Student: Which surface of the target, a bacterial polyketide cyclase, does this nanobody cover?

Tutor: It covers a patch of helices and neighbouring loops, with both nonpolar and charged side chains. All the structures and binding outcomes we discuss are computed, and none has been measured.

Student: The target sequence is: MTMLALGAATLLLASAFGASAHAQSLTPQQARAIVAPLYDALNEPLKKDVSALLASAANADYRSCSTNQDCLGREELAGQFKVFGTIIPDLHWTIKDIWTSGNRIVVRGEASGTPVQPLFGVRPTGKSFRTISIDMFTVRNGKLASAYHVENWAAAMQQIGQ

The starting nanobody is: QVQLVESGGGLVQAGGSLRLSCAASGYTSSIYFIGWYRQAPGKERELVAGIFSDNGNTYYADSVKGRFTISRDNAKNTVYLQMNSLKPEDTAVYYCAAFTSDNRGYRYWGQGTQVTVSS

Numbering runs sequentially along each chain, without an antibody scheme. Each step mutates the parent sequence, meaning the best binder so far. Is the first, Y32L+Y59W+G105R, likely to improve, impair or maintain binding?

Tutor: It likely impairs it. In the parent, CDR1's Y32 rests on the target's F120 and G121, CDR2's Y59 lies against target K82, and the backbone of CDR3's G105 hydrogen-bonds to target S66. The variant has no reliable pose, and we cannot tell which mutation is responsible.

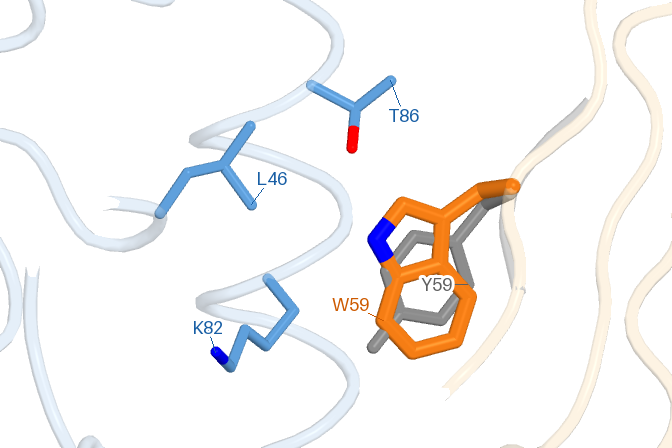
Y59W is overlaid on the parent's pose near target L46, K82 and T86, with the old side chain gray, the new one orange and target residues blue. Dashes in these pictures mark polar contacts in a single prediction; the discussion ignores those that don't recur across predictions.

Student: How would binding shift with Y32R alone?

Tutor: It would likely weaken greatly. The model cannot place this variant with confidence. A flexible, charged arginine is probably a poor substitute for a flat ring against the target's nonpolar F120 and G121.

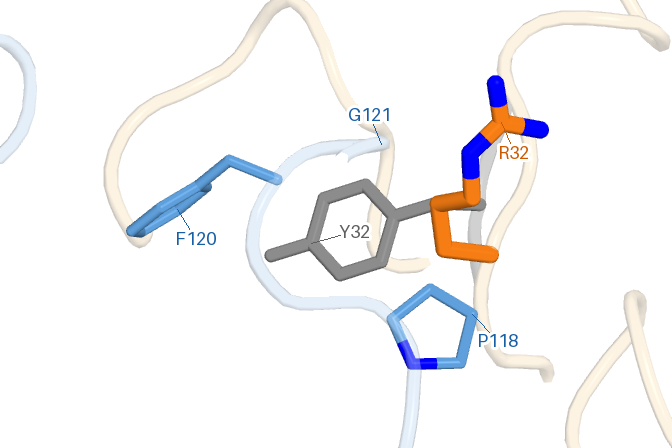
Y32R is shown beside target P118, F120 and G121.

Student: Would swapping the parent sequence for Y32N+G105N improve our hit?

Tutor: No, a large setback is predicted, again without a dependable pose. Asparagine offers little nonpolar surface to target F120, and replacing the binder's glycine may restrict the backbone that bonds to target S66. Either could contribute.

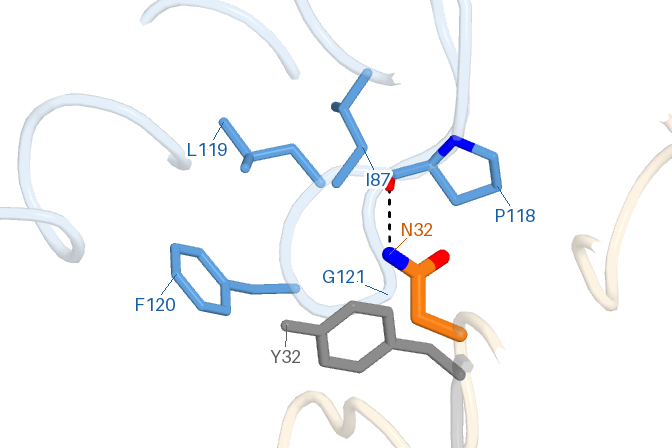
Y32N is shown near target I87 and the loop from P118 to G121.

Student: How does D54W alter the way the binder recognises the target?

Tutor: Predicted recognition worsens. D54, in CDR2, touches target P118 and forms a salt bridge with target R123. No clear pose emerges for tryptophan, but it cannot supply that negative charge, which may explain the loss.

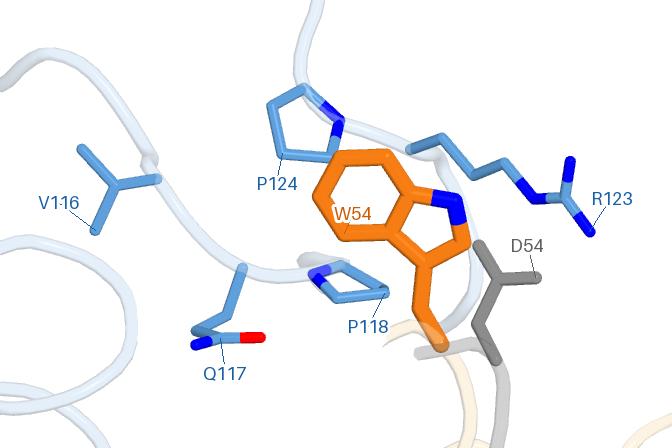
D54W is shown near target Q117, P118 and R123.

Student: What is your estimate for F33L+Y59S+S101V?

Tutor: It likely impairs binding severely. The binder's F33, in CDR1, contacts target V83, Y59 contacts target K82, and S101, in CDR3, only grazes target F120 and G121. Removing two rings may cost packing, but the variant's placement is too uncertain to say.

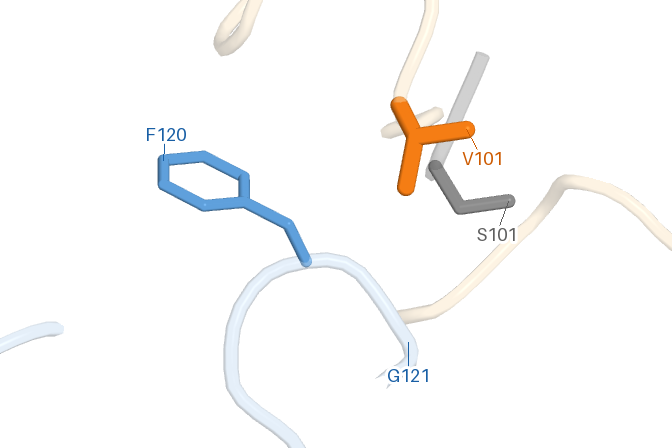
S101V is overlaid on the parent's pose beside target F120 and G121.

Student: Which way would binding move with Y32W+D54E+Y106I?

Tutor: It would probably strengthen, so this becomes the parent sequence. W32 keeps target F120 and G121 and also reaches I87. E54 preserves the contact with target P118 and the salt bridge to R123, while the binder's N55 now meets P118 too. In CDR3, Y106 lies against target D70, whereas I106 only brushes T67 and D70. The broader ring at 32 is a plausible source of the gain, though the three mutations are not separated.

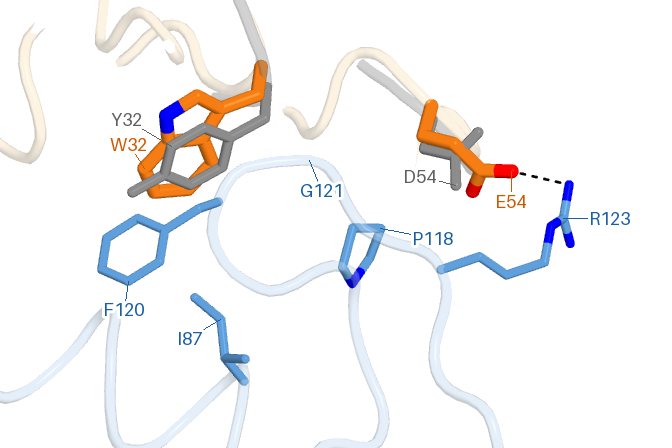
Y32W and D54E are shown with target I87, P118, F120, G121 and R123.

Student: Would F52W give us a better hit?

Tutor: No, it is predicted to be a lateral change, and F52 stays. This CDR2 residue contacts target I87 and Q117. Tryptophan adds V83, T86 and P118, with a hydrogen bond to the P118 backbone, and the binder's I106 gains a backbone hydrogen bond to target D70. The extra contacts bring no clear benefit, and they do not reveal why.

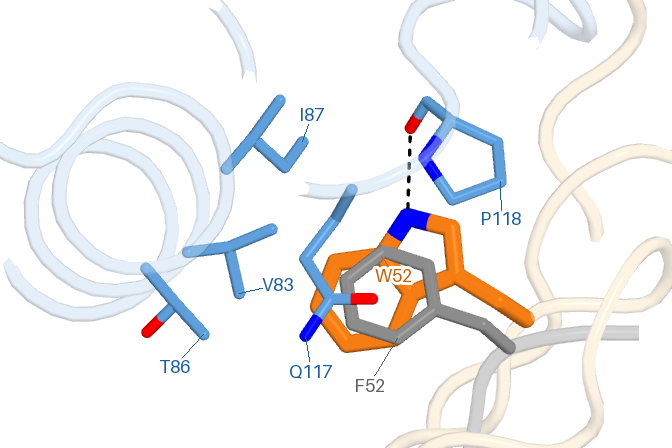
F52W is shown among target V83, T86, I87, Q117 and P118.

Student: What does N57S+Y59V+R107I do to recognition?

Tutor: It is expected to worsen. In the parent, CDR2's N57 hydrogen-bonds to target Q117, Y59 lies on target K82, and CDR3's R107 rests against target L72. All three side chains get shorter and may fall short of their partners, but there is no trustworthy pose to check.

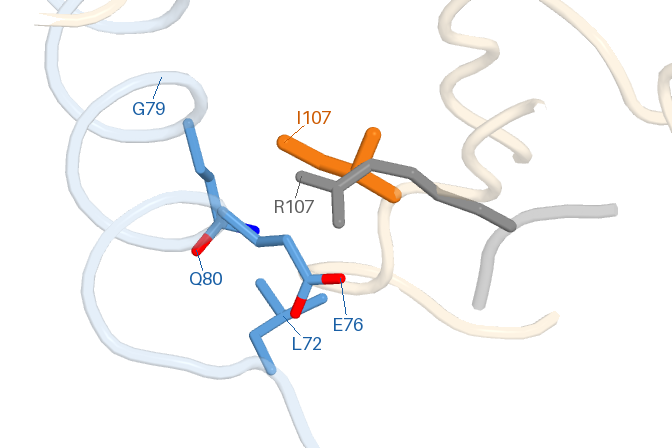
R107I is shown near target L72, E76, G79 and Q80.

Student: Does F52Y improve, impair or maintain binding?

Tutor: It likely impairs it greatly, leaving no convincing pose. Tyrosine adds only a hydroxyl to the ring beside target I87 and Q117. Since the larger tryptophan is tolerated, size alone is an unlikely cause. Perhaps the hydroxyl lands where it finds no hydrogen-bond partner.

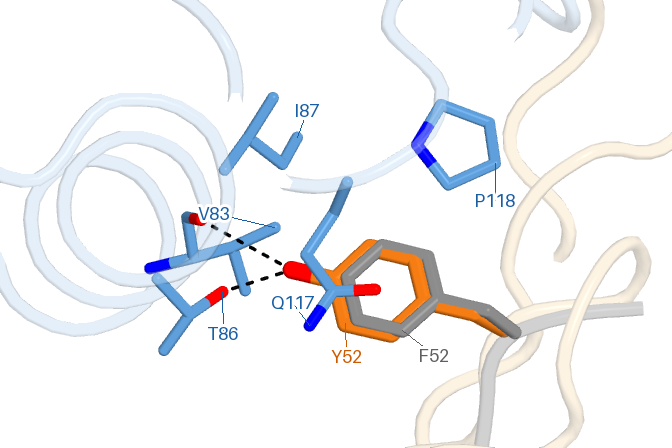
F52Y is shown among target V83, T86, I87, Q117 and P118.

Student: How would binding respond to R104Y?

Tutor: It would probably strengthen, and Y104 is carried forward. In the current parent, this CDR3 arginine makes only a glancing contact with target S66. Tyrosine settles against target F120 and W153, an aromatic surface that plausibly suits a ring better than a charge. The gain comes even though framework residue E44 loses its contact with target R74.

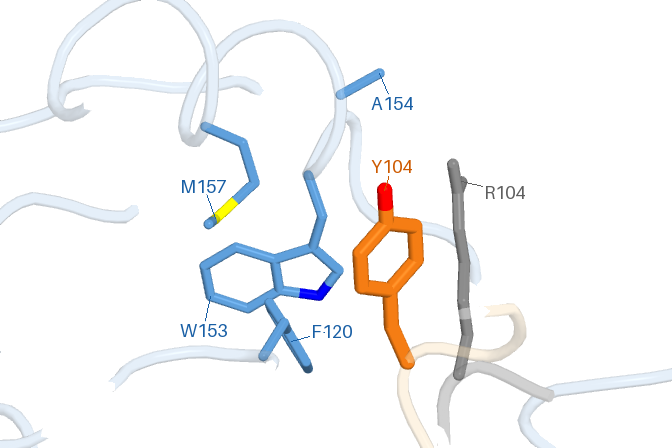
R104Y is shown with target F120, W153, A154 and M157.

Student: Would trading the parent sequence for the E54F variant improve our hit?

Tutor: No, the prediction is a setback. Phenylalanine still touches target P118 and R123, but the salt bridge is gone. Elsewhere, the binder's E44 regains target R74 and its F99 meets target Q80 and V83, without making up the difference. Together with D54W, this suggests that the charge matters at 54.

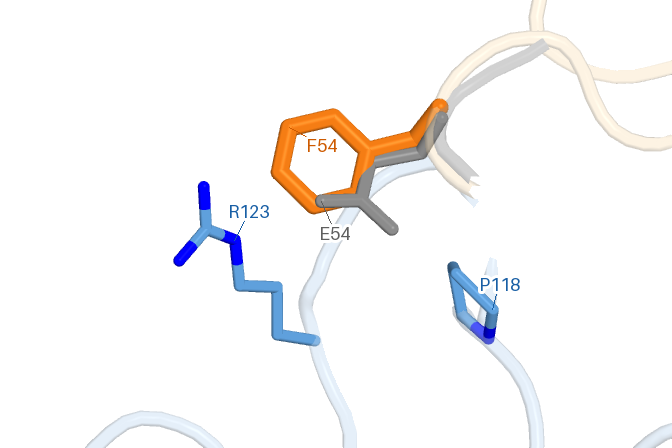
E54F is shown beside target P118 and R123.

Student: How does W32V affect recognition?

Tutor: Modelled recognition worsens sharply, and no pose can be assigned with confidence. W32 spans target I87, F120 and G121. Valine is also nonpolar, but probably too small to cover that span.

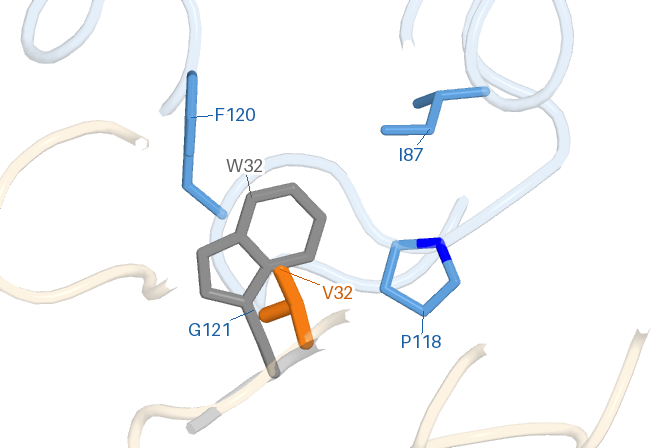
W32V is shown near target I87, P118, F120 and G121.

Student: What effect do you estimate for F99M+I106R?

Tutor: It likely improves binding greatly, and both mutations join the parent sequence. Neither phenylalanine nor methionine at 99, in CDR3, holds a steady target contact here. I106 skims target D70, L72 and Q80, and R106 skims only D70. The new contacts are elsewhere: binder Y59 with target V83, binder Y104 with target M157, and a hydrogen bond from the binder's G105 backbone to target S66. CDR3 may sit better, or arginine may suit the nearby acidic D70, but the direct contacts do not explain so large a gain.

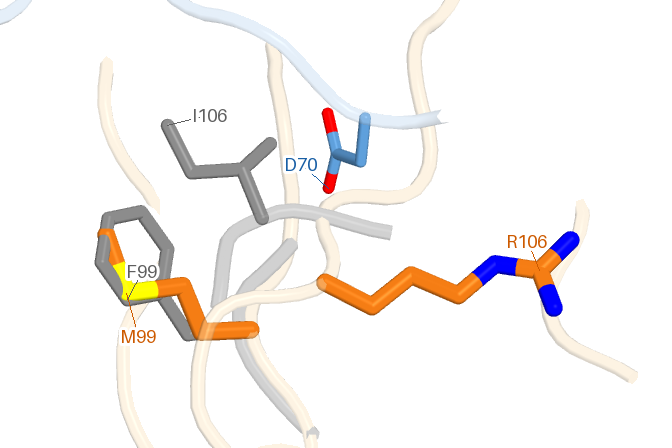
I106R and F99M are shown with target D70, with the old binder overlaid on the new pose.

Student: How would binding shift with W32V in this new parent?

Tutor: It would likely weaken greatly here too. The pose moves, and V32 meets target G79 and V83 instead of I87, F120 and G121. The binder also loses the N55 contact with target P118, the N57 hydrogen bond to target Q117 and the Y59 contact with target V83. This suggests that W32 helps hold the whole binder in position.

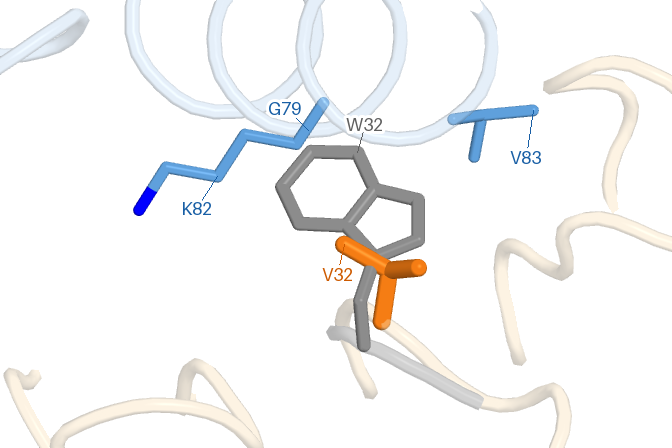
W32V is shown near target G79, K82 and V83, with the old binder overlaid on the new pose.

Student: Would W32Y+E54G make a better hit?

Tutor: No, a large setback is expected. The binder adopts a different pose, with Y32 on target Q80 and V83, away from F120. G54 makes no lasting contact, so the salt bridge to target R123 disappears. Tyrosine does reach F120 in the starting design, so we cannot blame the smaller ring alone.

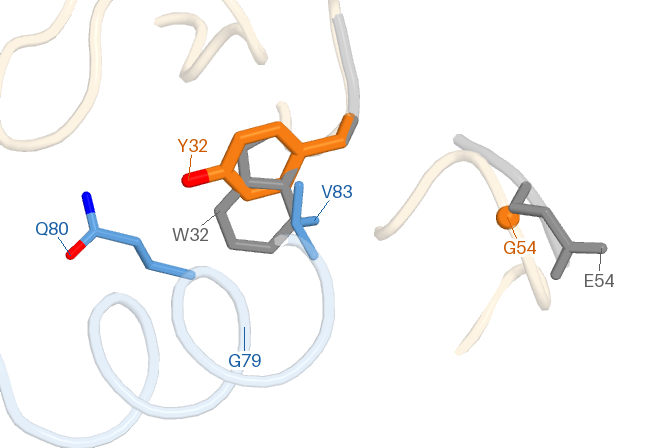
W32Y and E54G are shown with target G79, Q80 and V83, with the old binder overlaid on the new pose.

Student: How does E54G+Y104H change recognition?

Tutor: Predicted recognition worsens greatly. G54 again gives up target P118 and R123. Y104 covers target F120, W153, A154 and M157, while the smaller, more polar histidine keeps only F120 and M157. The binder's F52 picks up target V83 and T86, but N55 loses target P118 and N57 loses its hydrogen bond to target Q117. Both mutations remove contacts, so either may be costly.

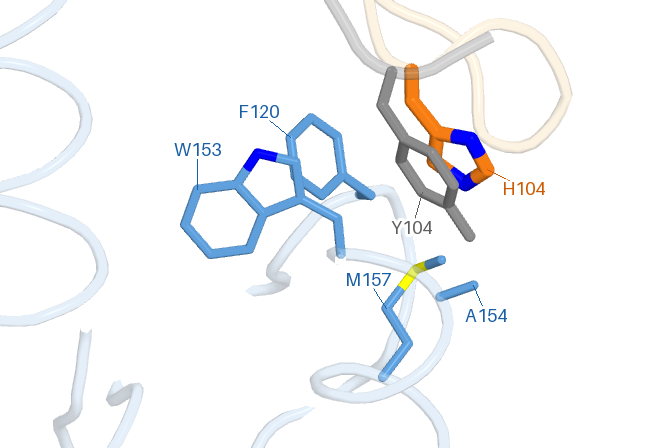
Y104H is shown with target F120, W153, A154 and M157.

Student: Is F52I likely to improve, impair or maintain binding?

Tutor: It likely improves it, and I52 is kept. In this parent, F52 contacts only target I87, while isoleucine contacts I87, Q117 and P118. The binder's W32 also gains target L119, and framework Y37 gains target E76. A compact, branched side chain may let the two surfaces settle closer together.

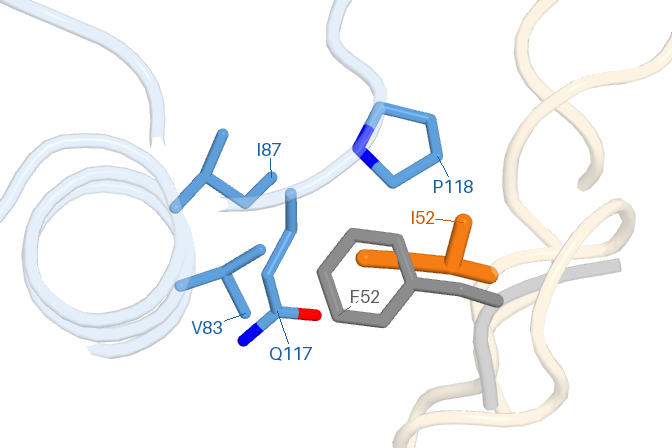
F52I is shown among target V83, I87, Q117 and P118.

Student: Which design comes out best overall?

Tutor: It is the one carrying Y32W+F52I+D54E+F99M+R104Y+I106R. Its modelled interface is confident, and its predicted binding is far better than the starting design's.

Its sequence is: QVQLVESGGGLVQAGGSLRLSCAASGYTSSIWFIGWYRQAPGKERELVAGIISENGNTYYADSVKGRFTISRDNAKNTVYLQMNSLKPEDTAVYYCAAMTSDNYGRRYWGQGTQVTVSS

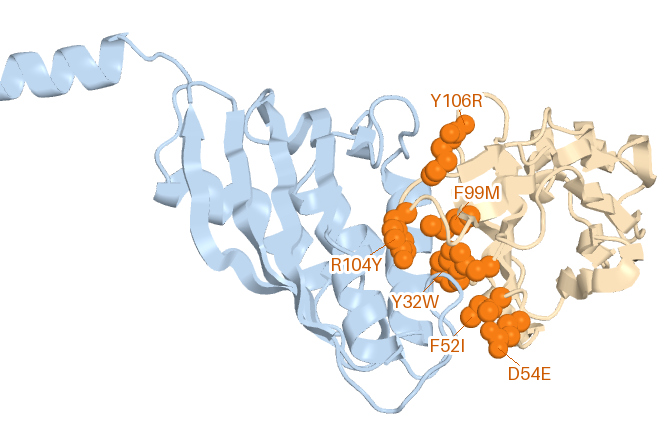
The final complex is shown with the target pale blue, the binder pale orange and the side chains that differ from the start as orange spheres.

Student: So what does this target want from a binder?

Tutor: The predictions favor large aromatic side chains on either side of target F120: tryptophan at binder position 32, reaching I87, L119 and G121, and tyrosine at 104, reaching W153, A154 and M157. They favor an acid at 54, opposite target R123, and a compact nonpolar isoleucine at 52, against target I87, Q117 and P118. The binder's M99 and R106 are favored as a pair, for unclear reasons.

Other binder residues support the modelled interface, though none is tested alone. F33 and Y59 cover target V83, N57 hydrogen-bonds to target Q117, and G105 bonds through its backbone to target S66. R107 forms a salt bridge with target D70, and framework R45 forms one with target E76.

The predictions argue against small or charged residues at binder position 32, tyrosine at 52 and losing the acid at 54. They also give no reason to chase extra contacts for their own sake, since both F52W and E54F add some without improving predicted binding.